Designing a nanobody against a helix and loop of dCTP deaminase

How do you grip a patch of protein that mixes small side chains and exposed backbone with hydrophobic groups and charges of both signs? That was the problem posed by this site on a eukaryotic dCTP deaminase, where a helix leads into a short strand and a loop.

Target sequence: MSVLSRDEILKSLASGEIKITPGYEEKSIGAASIDLTLSNEFRVFKKRDNNDTIIVSESINYQDFSDFSLLKEGERFILEPGHMCLGITEETIELSPKLCGLLEGRSRFARMGLFVHISAGFMNPGIKNRQVLEIFNASSNRLELVPGTKICQFVFMELKGTAVYHGRFENNKL

Starting nanobody: EVQLVESGGGVVQPGGSLRLSCVASRITVSRKDMAWYRQTPGNQRDWLATIFKSGLLVYADSVKGRFTVSRDNAKNTVYLQMNSLRPEDTALYYCRDNNDGYWGQGTLVTVSS

A model of the two together, with the target as the first chain:
């Protein structure tokens, strides 16, 4: 099992083992990852008006805890200190059955207290979806999230063998 | 409807050269990642080379140094220059629009003495 270097990512894009829609910039391909773009689609977590306790179970619909927000051109998302939102990438990533991936934040943003995709970072072989981002402001400052920012990175790994994921979230949505 | 038409295949001696052409219609090759593949009977199609819309060239290890992909935007055509041909290069060669998934019909290359 190995992580794909830049040359191997390029070969996989060139061969079609990795497909990225609608496209990617070559400068976004680093030494062993590709940077992905924050879209204008967000979910804002609801502030609770009472002291209700939420029971965590497998039947929970995560969308019940947040509201969808579509930013207009030029708008920015304000993320308050200690708050979380969901975002989603512009890019759809399609992986062959031979590849899986990890969705990671970028150290540039993490070191200013912006944590991007802090859980559930593993991406199954055979996916074809946009990447939902869990974004947390761990700083003491209000942060403006700008659609179009290269907000996260995707690491590709060779799977020993092949597999295709057909689970509940194979077609990610906000 | 998109069409990709390969030509330039034929019979050549080992060590020889051929240039394949892929003429596209209803897509613009300069706006696409265009690729060459080949196939031998009973096997999957093997990727050989891609010219990205940016002009970046990427080759499979098996053909690097011997094959060159290029394009002519005015003729809406992609080329595969094949040098130092070997008997194992005998195959049906395909052009592909890797963004949209369109394939050509293929052109046969036979390398034999």
């Amino acid at each position: 099992m190995s992580v794909l270097s830049r040359d191997e990512i390029l070969k996989s894009l060139a061969s079609g083992e990795i497909k990225i829609t609608p496209g990617y910039e070559e400068k976004s391909i680093g030494a062993a990852s590709i940077d992905l773009t924050l879209s204008n689609e967000f979910r804002v977590f609801k502030k609770r008006d009472n002291n209700d306790t939420i029971i965590v179970s497998e039947s929970i619909n995560y969308q019940d805890f947040s509201d969808f927000s579509l930013l207009k051109e030029g708008e920015r998302f304000i993320l308050e200190p200690g708050h979380m939102c969901l975002g989603i990438t512009e890019e759809t990533i399609e992986l062959s059955p031979k590849l899986c991936g990890l969705l990671e934040g970028r150290s540039r943003f993490a070191r200013m207290g912006l944590f991007v995709h802090i859980s559930a970072g593993f991406m199954n072989p055979g996916i074809k979806n946009r990447q939902v981002l869990e974004i947390f402001n761990a700083s003491s400052n209000r942060l403006e999230l700008v659609p179009g920012t290269k907000i996260c990175q995707f690491v590709f790994m060779e799977l020993k063998g092949t597999a295709v994921y057909h689970g509940r979230f194979e077609n990610n949505k906000l | 409807e998109v069409q990709l038409v390969e030509s330039g295949g034929g019979v050549v001696q080992p060590g020889g050269s051929l240039r394949l052409s892929c003429v596209a219609s209803r897509i613009t090759v300069s706006r696409k990642d265009m690729a060459w593949y080949r196939q031998t009977p009973g096997n999957q199609r093997d990727w050989l080379a891609t010219i990205f819309k940016s002009g970046l060239l990427v080759y499979a290890d098996s053909v690097k140094g011997r094959f060159t992909v290029s394009r002519d935007n005015a003729k809406n055509t992609v080329y595969l220059q094949m040098n130092s041909l070997r008997p194992e290069d005998t195959a049906l060669y395909y052009c592909r629009d890797n963004n949209d998934g369109y394939w050509g019909q293929g052109t046969l290359v036979t390398v034999s003495s």

All structures and outcomes here were computed, not measured. Numbering is sequential along each chain and follows no antibody scheme.

The starting binder centered on target Ala14, which was touched by its framework residue Trp47, by Thr50, Phe52 and Val58 in CDR2, and by Asn98 in CDR3. This design served as the first running best.

The first mutant combined L56Y and Y59L in CDR2. Binder Leu56 had rested against target Glu26, while Tyr59 only grazed target Lys11. The predicted effect on binding was strongly unfavorable. No reliable bound arrangement emerged, so there were no new contacts to inspect, and neither swap could be blamed alone.

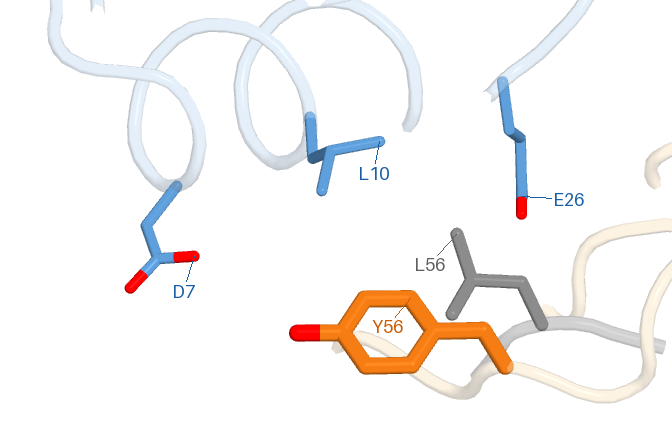
L56Y is shown near target Asp7, Leu10 and Glu26, with the old side chain gray, the new one orange and target residues blue. Each close-up shows one of several predicted models, with close polar atoms joined by dashes; some don't hold up in repeat predictions, and the text doesn't count them.

Next came T50I with V58D. Binder Thr50 had packed against target Ala14 and hydrogen-bonded to its backbone, and Val58 had touched target Lys11 and Ala14. With these swaps, the complex was expected to form far less readily, and its geometry was uncertain. Isoleucine lacks the hydroxyl for that bond, and aspartate puts a charge beside a methyl group, so either could have hurt.

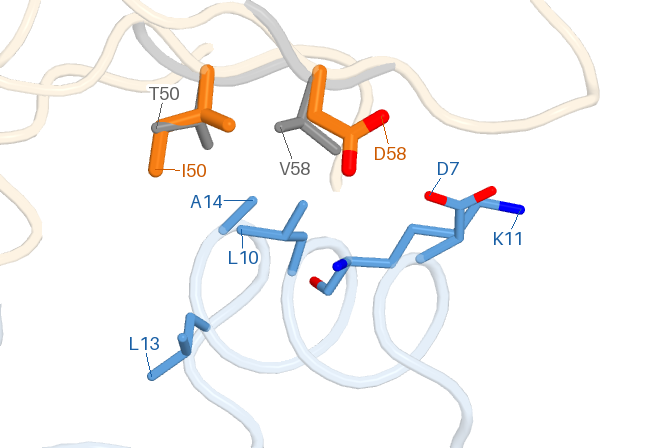
T50I and V58D are overlaid on the earlier pose, near target Lys11 and Ala14.

F52Q replaced the binder's aromatic ring that lay against target Leu13, Ala14 and Tyr24. Modelled binding dropped sharply, and the nanobody could not be placed with confidence. A polar amide was probably a poor partner for this largely hydrophobic patch.

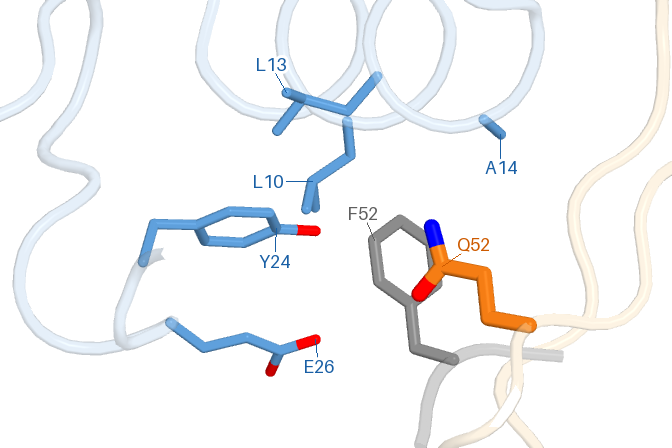
F52Q is shown with target Leu13, Ala14 and Tyr24.

F52L changed the same ring, this time alongside S54M at a CDR2 serine with no consistent target contact. Carrying both, the binder formed a stronger predicted interaction than the running best, and the pair was kept. Leu52 packed against target Leu10 and Ala14, and Met54 reached target Tyr24 and Glu26. Binder Asp33 gained packing and a hydrogen bond with that tyrosine, and binder Lys53 bonded to its backbone, although the salt bridge from binder Asp61 to target Lys11 was lost. The fuller grip on Tyr24 plausibly outweighed that loss, but the credit could not be divided between the swaps.

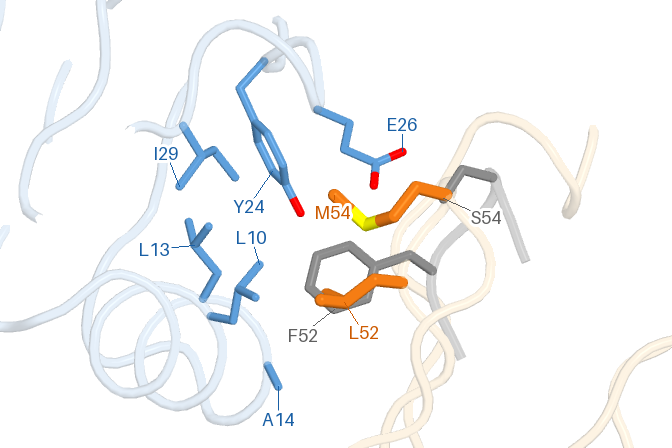
F52L and S54M are shown with target Leu10, Ala14, Tyr24 and Glu26.

D33S shortened the CDR1 aspartate that now met target Tyr24. Its computed effect was severely unfavorable, leaving no trustworthy model of the complex. Serine can form hydrogen bonds, but it may have lacked the reach or the charge that this one needed.

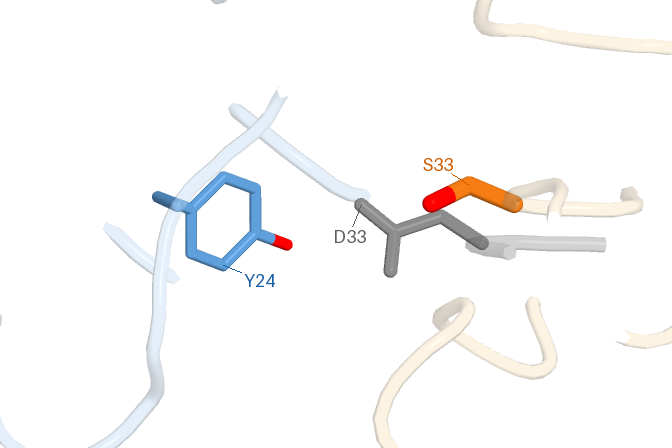
D33S is shown beside target Tyr24.

D100R reversed the charge of a CDR3 residue that had no lasting contact with the target. The complex was predicted to form more readily, and this mutant became the running best. Arg100 lay against target Pro22, binder Asn99 gained a backbone hydrogen bond to target Thr21, and binder Met54 picked up target Leu10. No salt bridge appeared, so the benefit may have come from the long side chain settling CDR3 against the target's strand and loop.

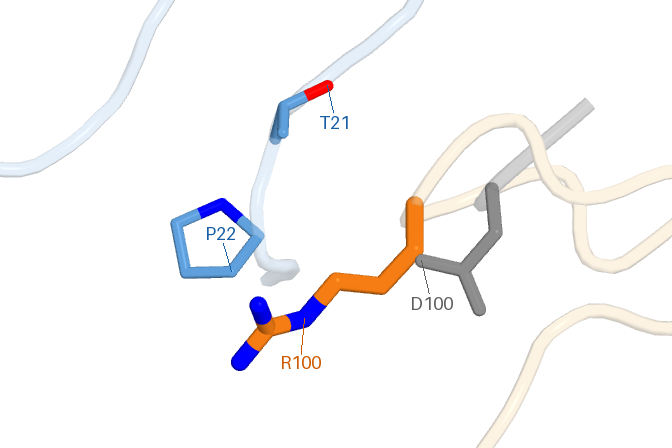
D100R is shown with target Thr21 and Pro22.

N98Q added a methylene to the CDR3 side chain that hydrogen-bonded to the backbone of target Ala14. Binding rose in the model, and the swap was carried forward. Gln98 made the same bond, while binder Met54 let go of target Leu10. The contacts did not explain the gain, though a longer side chain might have fitted more comfortably.

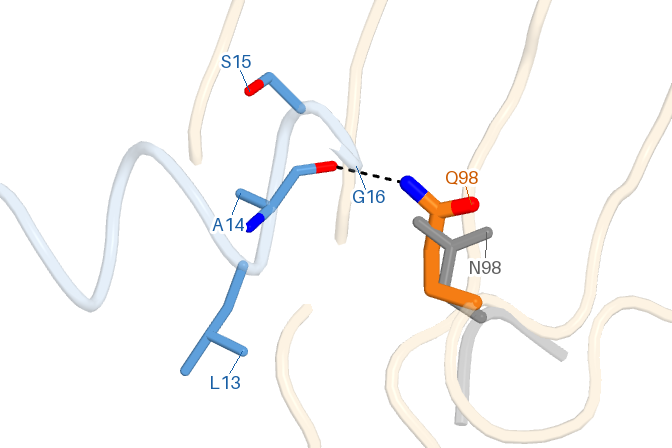
N98Q is shown with target Leu13, Ala14, Ser15 and Gly16.

R96Y removed a positive charge in CDR3 that sat close to the like charge of target Lys19. The resulting interaction was predicted to roughly match that of the running best, so Arg96 stayed. Tyr96 only brushed the lysine, and binder Met54 regained target Leu10. Any repulsion between the charges was apparently mild, or its relief was offset elsewhere.

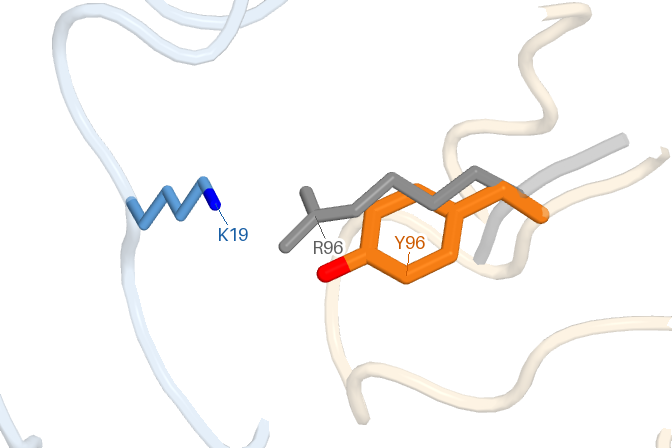
R96Y is shown beside target Lys19.

D33W put a bulky indole in place of the binder carboxylate that bonded to target Tyr24. The effect on predicted binding was very unfavorable, with no dependable placement of the nanobody. Tryptophan cannot accept a hydrogen bond as aspartate does, and it may also have crowded the interface.

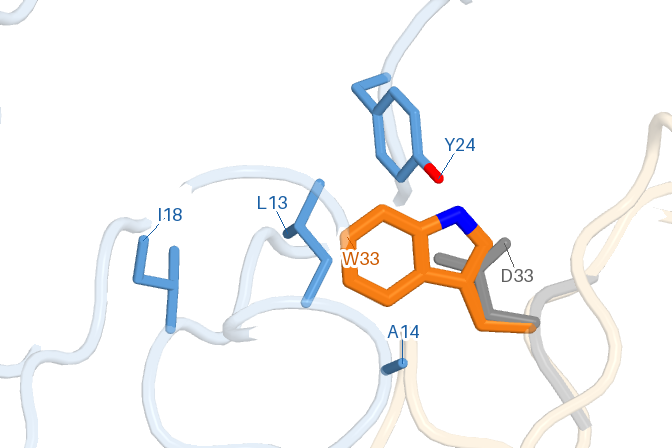
D33W is overlaid on the earlier pose, near target Leu13, Ala14, Ile18 and Tyr24.

L52G and R96G removed two binder side chains at once. In the running best, Leu52 touched target Leu10, Leu13 and Ala14, and Arg96 remained near target Lys19. The complex was expected to form much less readily, and no convincing arrangement was found. Lost hydrophobic packing was a likely cause, though either glycine could also have loosened the backbone.

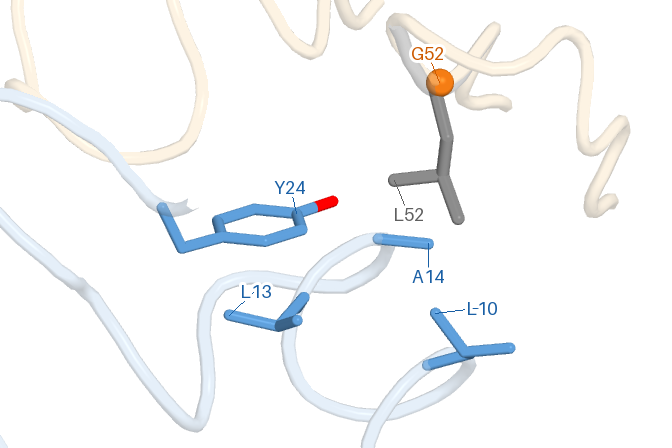
L52G is overlaid on the earlier pose, with target Leu10, Leu13, Ala14 and Tyr24.

M54R placed a positive charge where the binder's methionine lay against target Tyr24 and Glu26. Modelled binding fell steeply. Arg54 still touched the glutamate but made no salt bridge and lost the tyrosine, while binder Leu52 lost target Leu13. Nonpolar packing on the ring seemed to matter more here than having an opposite charge nearby.

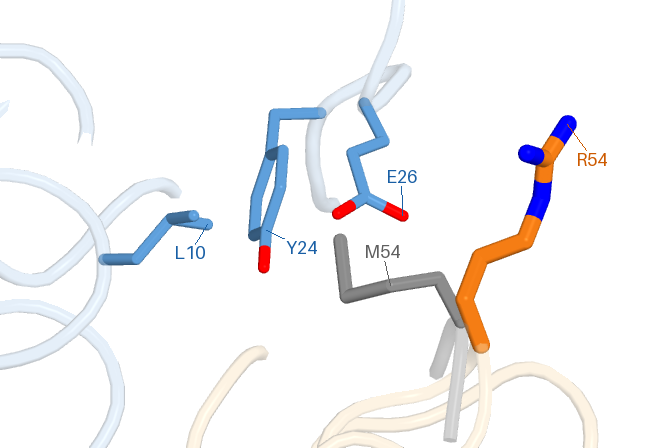
M54R is shown with target Leu10, Tyr24 and Glu26.

T50A came paired with N99F. Binder Thr50 had bonded to the backbone of target Ala14, while Asn99 touched target Gly23 and made a backbone hydrogen bond to target Thr21. This mutant's predicted interaction was far weaker than that of the running best. Phe99 kept the backbone bond and spread across target Pro22, Gly23 and Tyr24, but Ala50 retained only its packing. Binder Leu52 also lost target Leu13, and binder Lys53 stopped packing against Tyr24. The missing hydroxyl, displacement by the new ring, or both could have been responsible.

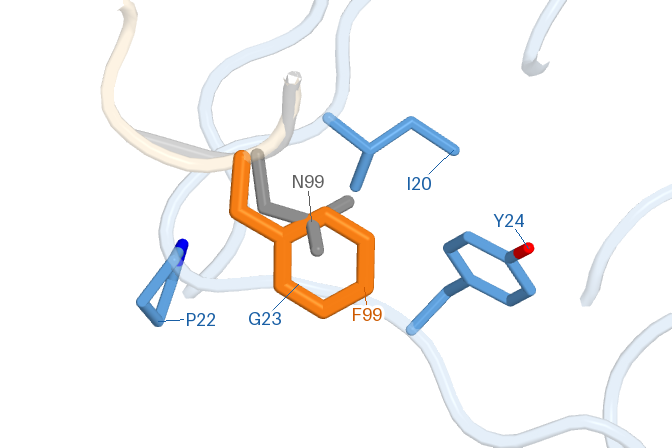
N99F is shown with target Ile20, Pro22, Gly23 and Tyr24.

Q98M exchanged the binder amide that bonded to target Ala14 for a thioether of similar length. The computed effect was essentially neutral, and Gln98 was retained. Met98 made only glancing contact with target Leu13 through Gly16. Since glutamine had beaten asparagine and methionine did about as well without the bond, length may have counted for more than hydrogen bonding here.

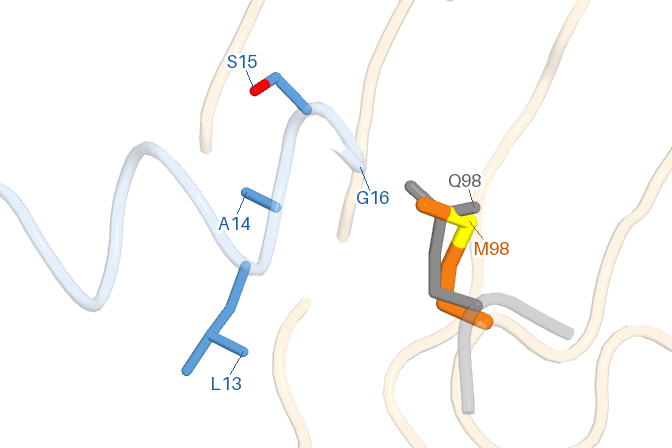
Q98M is shown with target Leu13, Ala14, Ser15 and Gly16.

D33N kept the shape of the binder aspartate facing target Tyr24 but removed its charge. The complex was predicted to form far less readily, and no reliable contacts could be assigned. Together with the serine and tryptophan results, this pointed to the carboxylate itself, perhaps because it is a strong acceptor for a tyrosine hydroxyl.

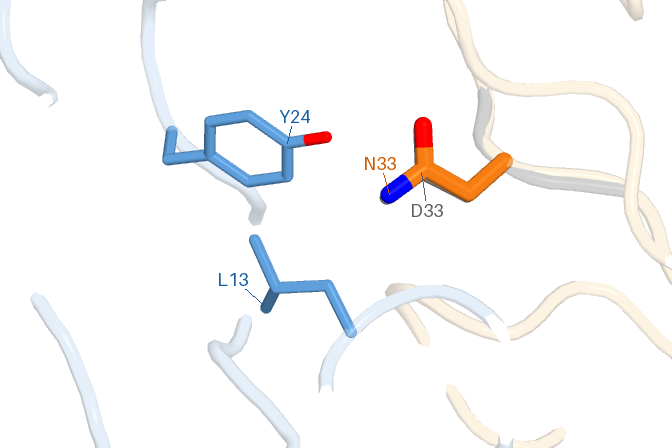
D33N is overlaid on the earlier pose, with target Leu13 and Tyr24.

L52F with L56R restored the binder's original ring and added a charge nearby. Both leucines had touched target Leu10, and Leu52 also met target Leu13 and Ala14. Predicted binding dropped heavily, without a well-defined complex. Phenylalanine had been workable in the starting design, which cast suspicion on arginine beside a hydrophobic residue, but the ring might no longer have fitted the altered interface.

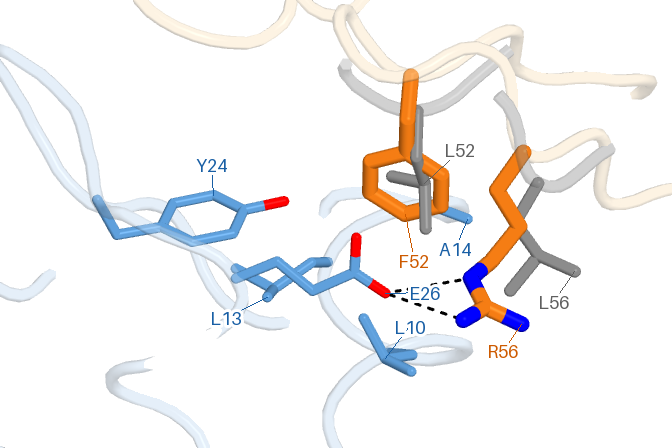
L52F and L56R are shown with target Leu10, Leu13, Ala14, Tyr24 and Glu26.

V58P and R96V changed the binder valine resting on target Ala14 and the arginine near target Lys19. Carrying them, the binder had a much weaker modelled interaction than the running best. Pro58 still touched the alanine, Val96 made no persistent contact, and binder Leu52 lost target Leu13. Proline may have distorted the CDR2 backbone, though its effect was not isolated.

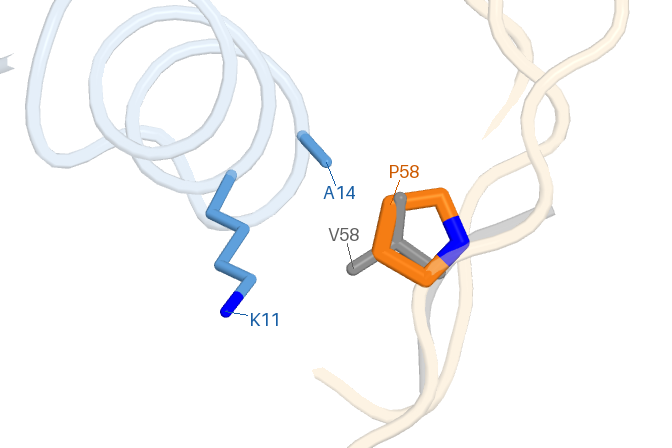
V58P is shown with target Lys11 and Ala14.

The best design overall carried F52L, S54M, N98Q and D100R. It was predicted to bind far better than the starting nanobody, with a confidently modelled interface.

Final sequence: EVQLVESGGGVVQPGGSLRLSCVASRITVSRKDMAWYRQTPGNQRDWLATILKMGLLVYADSVKGRFTVSRDNAKNTVYLQMNSLRPEDTALYYCRDQNRGYWGQGTLVTVSS

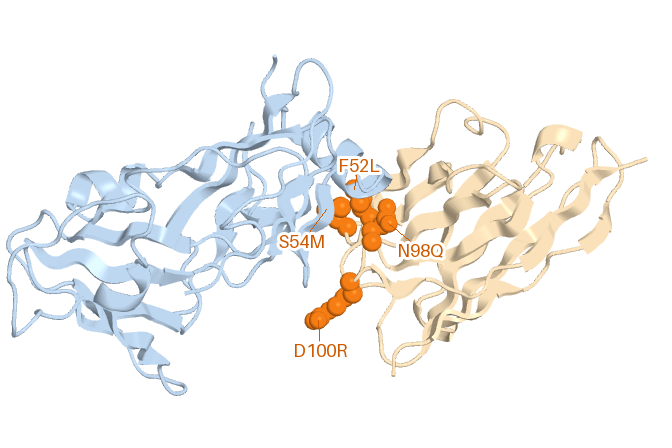
The whole final complex is shown with the target pale blue, the binder pale orange and the side chains changed from the start as orange spheres.

The predictions favored a binder that held both the target helix around Ala14 and the loop around Tyr24. On the helix, binder Trp47 and Thr50 supplied hydrogen bonds to the target backbone, with aliphatic packing from Leu52, Leu56 and Val58. At position 98, glutamine and methionine served about equally well. Target Tyr24 was best met by a carboxylate at binder position 33, a flexible nonpolar methionine at 54 and a hydrogen bond from Lys53 to its backbone. Binder Asn99 and the long side chain of Arg100 extended the grip across target Thr21, Pro22 and Gly23.

The clearest things to avoid in the binder were replacing Asp33, even with asparagine, and putting glutamine at 52 or arginine at 54. Removing the Thr50 hydroxyl, or introducing charge, glycine or proline among the aliphatic CDR2 contacts, was also disfavored, though only in paired swaps. Removing the like charge near target Lys19 brought no predicted gain.